Target, a lipocalin-like domain-containing protein from Aureispira: MQKTFNVSMLVWGMILLLGVQQSFAQDKEDKKAAKTIAKVGKWECKKLQKDGREINLKAIAGIVTMDFSVRKEKVTKKVTDAKGVEKKKKVMEVTNVFKMEMGGNDRIFNYHIKNDSIQFVGLNGWNDYRIVRIEKDEIVLEHSLDNSLFRWTMIPSPKEKKKK

Starting design, an 80-residue minibinder: MSESTERAIRKLKELMSKGEDPEAANSIFFHGFGDVDNKQLRKNVKNFLRVVVKNEPEFKKEYRGEIEEIFRLLDEEEDD

Predicted structure:
């Protein structure tokens, strides 16, 4: 028993160390993914699949976009100083957001990139869109919905039209 | 949810059942825009139908009556 415990503690110690190293690497990859997504900003879906079968995106949802940006707001917060006195202070809050357009409708979500996923609180709770692939010219997102796996192939949205 | 909105949603689901992929259309619409208050849901359904009408002219022709009835229900003044 005692030797078995000692070996188990060493194995668990090595597992924890490997987990910490993988966590730092994953955080780095998540930051890289976030920069790539935000640099493009607005992405447009070119293909939608359900359980591996391409479906008619245009007929079902029309133009689908995800526009990643930041929201900056001045908000009033209660701040307690070193003497315990509460004060109201205006601060600038910066929030990562994306605007999803679909079916002639749009909504804005607060999001973050973690564990190779775009995570946000949305309809019916927590949402986790896994980033299957990411490159400067294409991102593939995947999520489960109603017992089906949906895969969205997104490309940078066409550039803004210049008007005189 | 008001009675006219419930009727419009029921008719929308019947209409989706006539399309190529009714489960996908239903899942995607209600995932994205279904969990909202009554006023916003009525607006979202109208916007979605405008997309369908624009993108699927043969579907529009075949189901014109059903589409118009959904718009009629959604254009009624809501109960307080």
């Amino acid at each position: 028993m005692q030797k078995t415990f000692n070996v188990s503690m060493l194995v668990w110690g090595m597992i924890l160390l490997l987990g910490v190293q993988q966590s730092f690497a994953q955080d780095k990859e998540d930051k890289k993914a976030a920069k790539t997504i935000a640099k493009v900003g607005k992405w447009e879906c070119k293909k939608l699949q359900k359980d591996g079968r391409e479906i008619n995106l245009k007929a079902i949802a029309g133009i689908v976009t995800m526009d990643f940006s930041v929201r900056k707001e001045k908000v009033t917060k209660k701040v307690t100083d070193a003497k315990g006195v509460e004060k109201k202070k205006k601060v600038m809050e910066v929030t990562n957001v994306f605007k999803m357009e679909m079916g002639g409708n749009d909504r804005i979500f607060n999001y973050h990139i973690k564990n190779d996923s775009i995570q946000f609180v949305g309809l019916n709770g927590w949402n986790d869109y896994r980033i299957v692939r990411i490159e400067k010219d294409e991102i593939v997102l995947e999520h489960s919905l109603d017992n089906s796996l949906f895969r969205w192939t997104m490309i940078p949205s066409p550039k803004e039209k210049k008007k005189k | 949810m008001s009675e006219s909105t419930e009727r419009a949603i029921r008719k929308l689901k019947e209409l989706m059942s006539k399309g190529e992929d009714p489960e996908a259309a239903n899942s995607i619409f209600f995932h994205g825009f279904g969990d909202v208050d009554n006023k916003q849901l009525r607006k979202n359904v109208k916007n979605f139908l405008r997309v369908v009408v624009k993108n699927e002219p043969e579907f529009k022709k075949e189901y014109r009556g059903e589409i118009e009835e959904i718009f009629r229900l959604l254009d009624e003044e809501e109960d307080d």

The binder's second and third helices face a site with a hydrophobic patch (I60, M102, L145, F150, W152), a stretch running through G103, G104 and N105, and the charged K50, R107 and D146. None of these binders has been made or assayed; all structures and binding effects are predictions. Each candidate carries one swap and is compared with the parent sequence, the best design so far.

Q: How would you describe the impact of F48Y on binding?

A: Positive, the prediction says. In helix 3, binder residue 48 keeps its backbone hydrogen bond with target G103. Tyrosine also packs against that glycine and hydrogen-bonds to the backbone of target I60, plausibly through its added hydroxyl. F48Y joins the parent sequence.

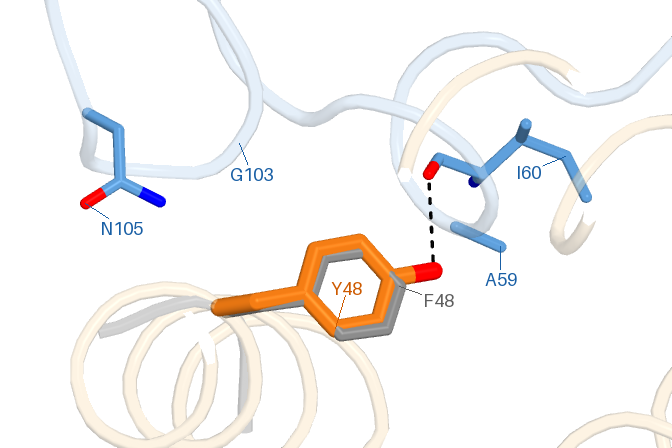
F48Y near target I60 and G103, with the old side chain gray, the new one orange and target residues blue, as in all close-ups. Here and below, any dashes link polar atoms that lie close in one sampled model; the text goes by what most predictions agree on, which may be fewer bonds.

Q: Would V53L be a step backward for this binder?

A: No, predicted binding stands still. Neither side chain at this helix 3 position touches the target steadily, and losing the packing of binder A25 and Y48 has no evident cost. Valine stays.

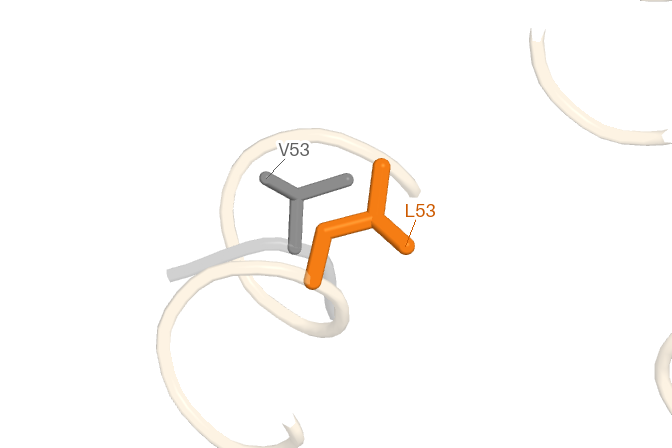
V53L, with no target residue close enough to draw.

Q: Would you expect S27A to destabilise the complex?

A: No, computed stability stays about the same. Alanine gives up the hydrogen bond from helix 2 to target D146 but still rests against target L145. The bond seems dispensable in this parent sequence, though with nothing gained, serine remains.

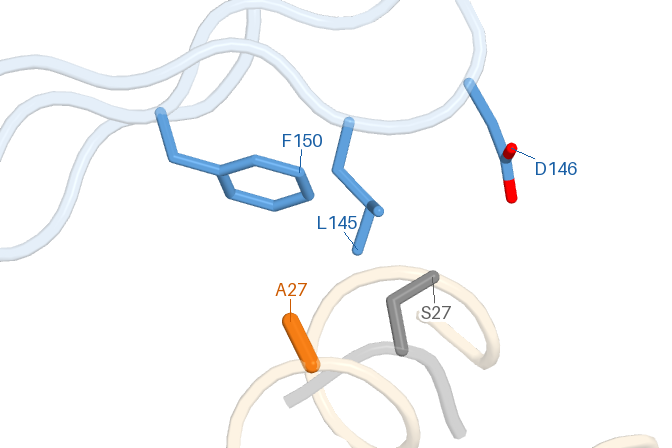
S27A beside target L145, D146 and F150.

Q: Is E56Q expected to be affinity-enhancing or affinity-reducing?

A: Expected to be enhancing. In the loop after helix 3, glutamate only leans on target A59, while glutamine also hydrogen-bonds to its backbone. An amide can donate to a carbonyl as a carboxylate cannot, which may explain the gain. Binder D21 loses its salt bridge to target K50 but, along with A24, settles against target I55. The swap is kept.

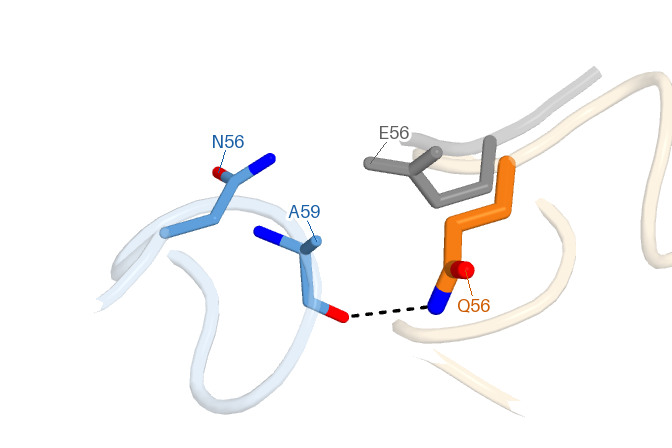
E56Q with target N56 and A59.

Q: What impact does V51R have on binding?

A: Strongly negative, as modelled. Valine in helix 3 sits against target G103, whereas arginine lies against G62 and G104, and binder I28 loses target F150. A long, charged side chain probably fits poorly so near the target's backbone. The swap is dropped.

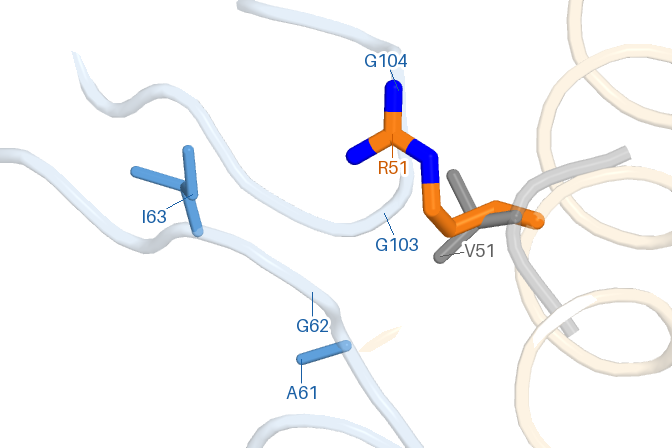
V51R among target A61, G62, G103 and G104.

Q: Would E23K set this binder back?

A: No, it is a predicted step forward. Binder E23, in helix 2, forms a salt bridge with target K50; lysine makes no lasting contact. Binder E20 takes over the bridge, P22 meets target I60 and F33 reaches target M100, although Y48 loses its bond to I60. The benefit therefore appears indirect. E23K enters the parent sequence.

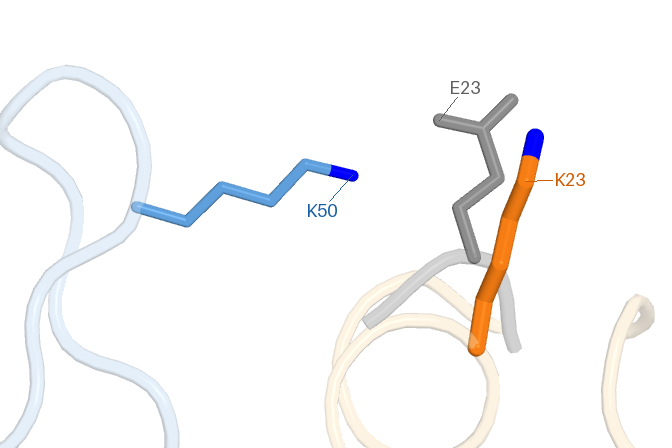
E23K and target K50.

Q: Would you expect V51L to destabilise the complex?

A: Yes, the model has it destabilised. Valine now nestles against target A61 and G103, while leucine trades A61 for G62. Binder E20, D21 and P22 lose contacts as Y48 and N55 gain some. Taken with arginine, this suggests little room for anything larger than valine, which stays.

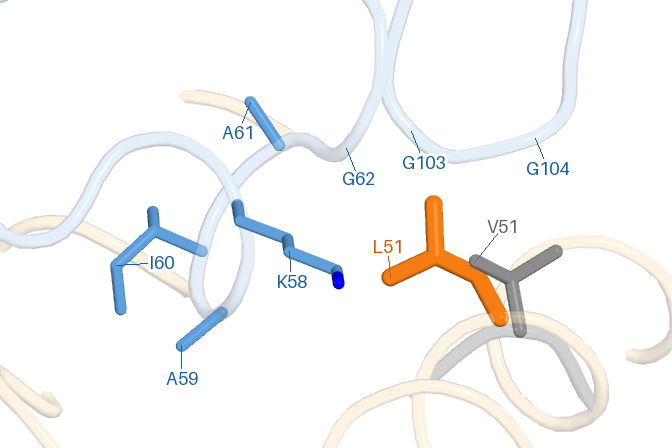
V51L among target A61, G62 and G103.

Q: Is N55I expected to raise or lower affinity?

A: Expected to lower it sharply. Binder N55, late in helix 3, hydrogen-bonds to the backbone of target I60, which an isoleucine side chain cannot do. That loss is only a possible cause, since this candidate cannot be placed reliably on the target. Asparagine is retained.

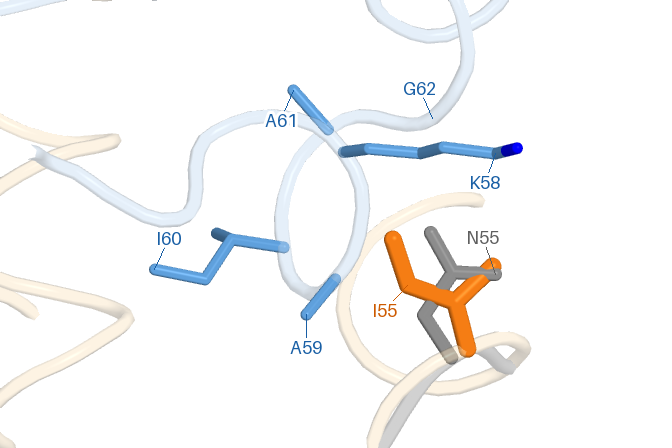
N55I laid onto the parent sequence's pose, near target K58, A59 and I60.

Q: How would you describe the impact of S27D?

A: Negligible for predicted binding. Aspartate replaces the hydrogen bond to target D146 with a close approach of like charges. Binder E20 and H31 also lose their links to target K50 and Y129. The contacts do not explain why this is tolerated, and serine stays.

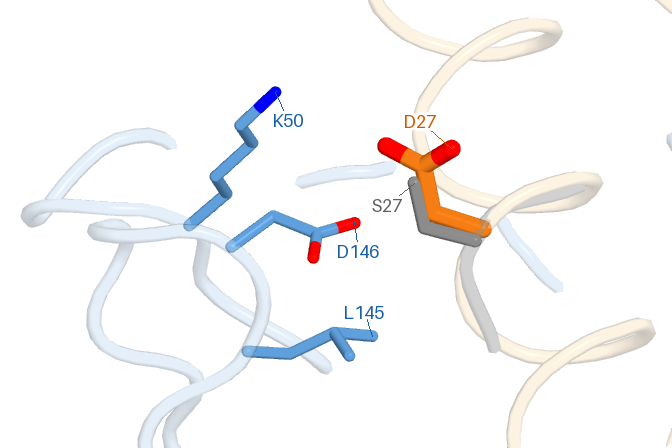
S27D with target K50, L145 and D146.

Q: Would S27A be a step backward in the current parent sequence?

A: Yes, predicted binding worsens. Alanine again forfeits the bond to target D146 and now only grazes L145. Binder D21 displaces E20 at target K50, and P22 leaves target I60. Since aspartate is tolerated without that bond, the cost may lie in the wider rearrangement. The swap, harmless earlier, is dropped.

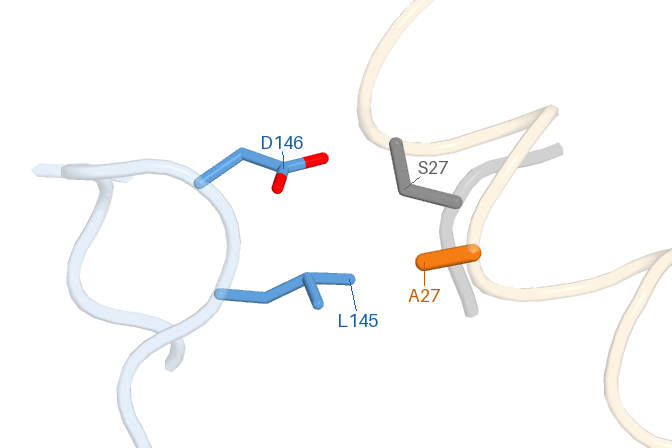
S27A beside target L145 and D146.

Q: Would you expect D35N to destabilise the complex?

A: No, modelled stability hardly changes. This binder loop residue loses its hydrogen bond and packing with target N124 but keeps its backbone bond to target R107. The side chain's contacts seem to add little, and the parent sequence stands.

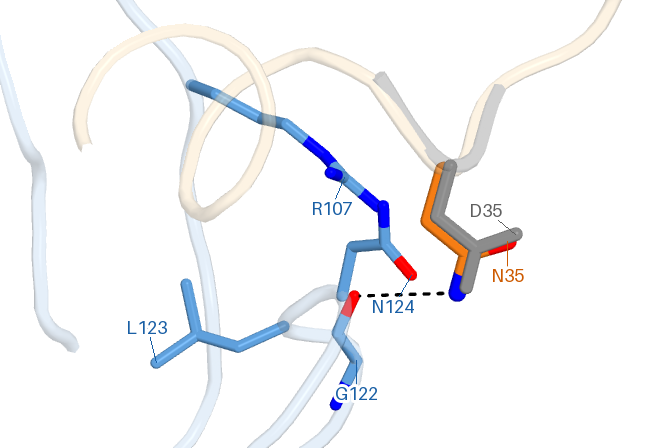
D35N near target R107 and N124.

Q: Is F33S expected to be affinity-enhancing or affinity-reducing?

A: Expected to be greatly reducing. The ring of binder F33, in helix 2, lies against target M100, M102, N105, D106 and R107. Serine merely brushes N105 and L123, and the binder shifts position. A small polar group presumably cannot replace so broad an anchor, so phenylalanine stays.

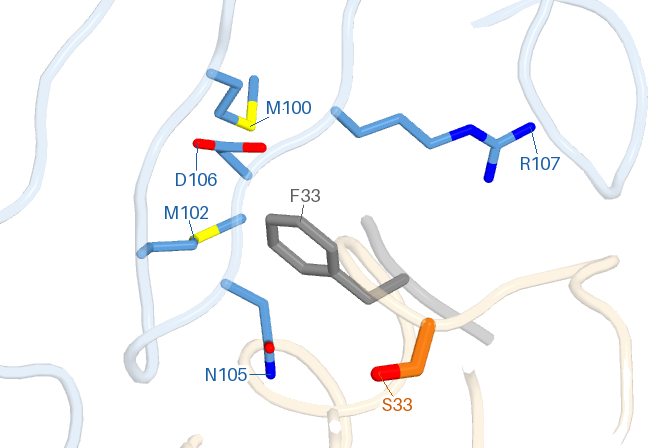
F33S among target M100, M102, N105, D106 and R107.

Q: What impact does Q56R have on binding?

A: Strongly negative, by prediction. Glutamine at this point rests on target I60. Arginine lies on A59 instead, the binder moves, and its E20, D21 and P22 lose contacts. With glutamine outperforming both glutamate and arginine, this spot appears to suit an uncharged side chain. The swap is discarded.

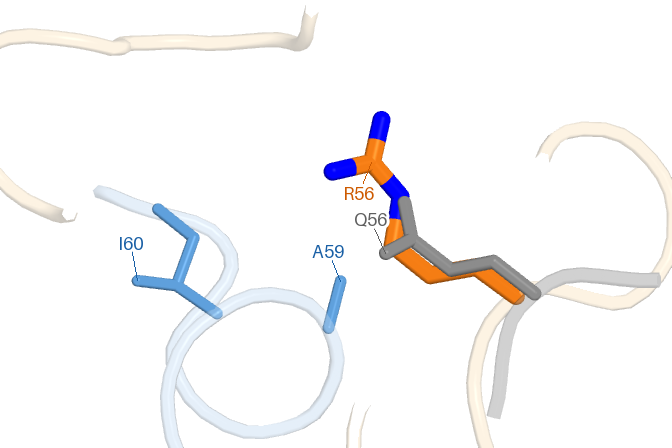
Q56R beside target A59 and I60.

Q: Would the reversion Y48F set this binder back?

A: No, predicted binding holds about level. Both residues make the backbone hydrogen bond with target G103. Tyrosine's bond to target I60 is already absent from this parent sequence, which may be why the hydroxyl no longer matters. Tyrosine is carried on.

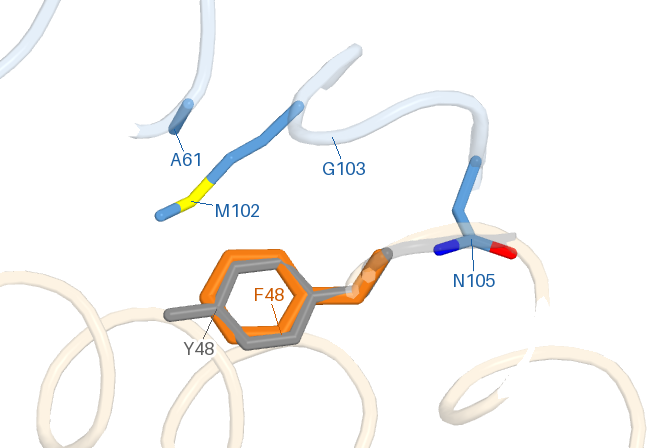
Y48F near target A61, M102, G103 and N105.

Q: Would you expect E20R to destabilise the complex?

A: Yes, severely, according to the model. Binder E20, in helix 2, pairs with target K50; arginine carries the same charge as that lysine and rests on target N56 instead. Binder P22, I28 and F29 also lose hydrophobic packing. As S27D loses the bridge harmlessly, charge reversal and lost packing are likelier causes than the missing bridge alone. Glutamate stays.

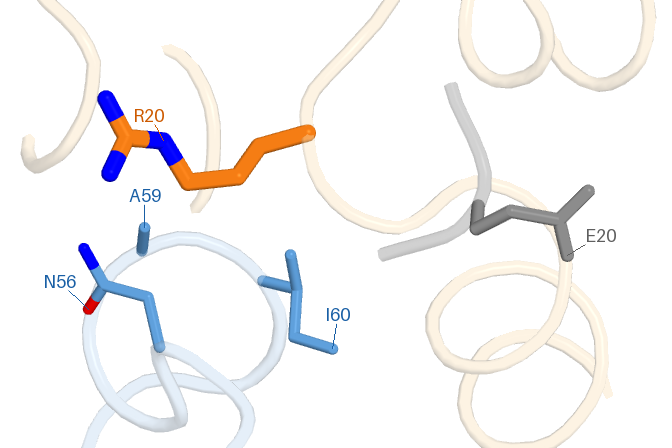
E20R with target N56, A59 and I60, the old binder laid onto the new pose.

The best design combines E23K, F48Y and E56Q. It is predicted to bind far better than the start, with a confidently modelled interface: MSESTERAIRKLKELMSKGEDPKAANSIFFHGFGDVDNKQLRKNVKNYLRVVVKNQPEFKKEYRGEIEEIFRLLDEEEDD

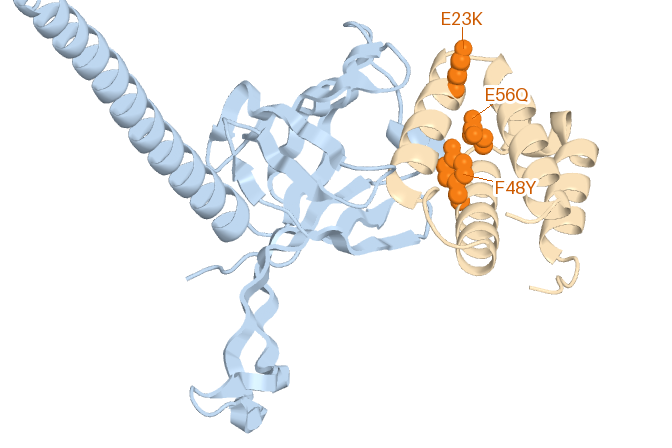
The final complex, with the target pale blue, the binder pale orange and the changed side chains as orange spheres.

Q: What does this target want from a binder?

A: The predictions favor a large hydrophobic ring at binder position 33, over target M100 and M102. Beside it, binder I28 covers target M102, F150 and W152, while N44 and N47 engage target N105, though these binder positions are never varied. Along target residues 59–62 and G103, the predictions favor a compact valine at binder position 51, a hydrogen-bonding asparagine at 55 and a neutral glutamine at 56, with either phenylalanine or tyrosine serving at 48 in the final design. Near target K50 they favor glutamate at binder position 20 and lysine over glutamate at 23. Serine is a safe choice at 27, and 35 and 53 tolerate conservative swaps.

They argue against shrinking binder residue 33, enlarging 51, or placing isoleucine at 55 or arginine at 20 or 56. As positions 27 and 48 show, a swap's predicted effect can also change with the parent sequence.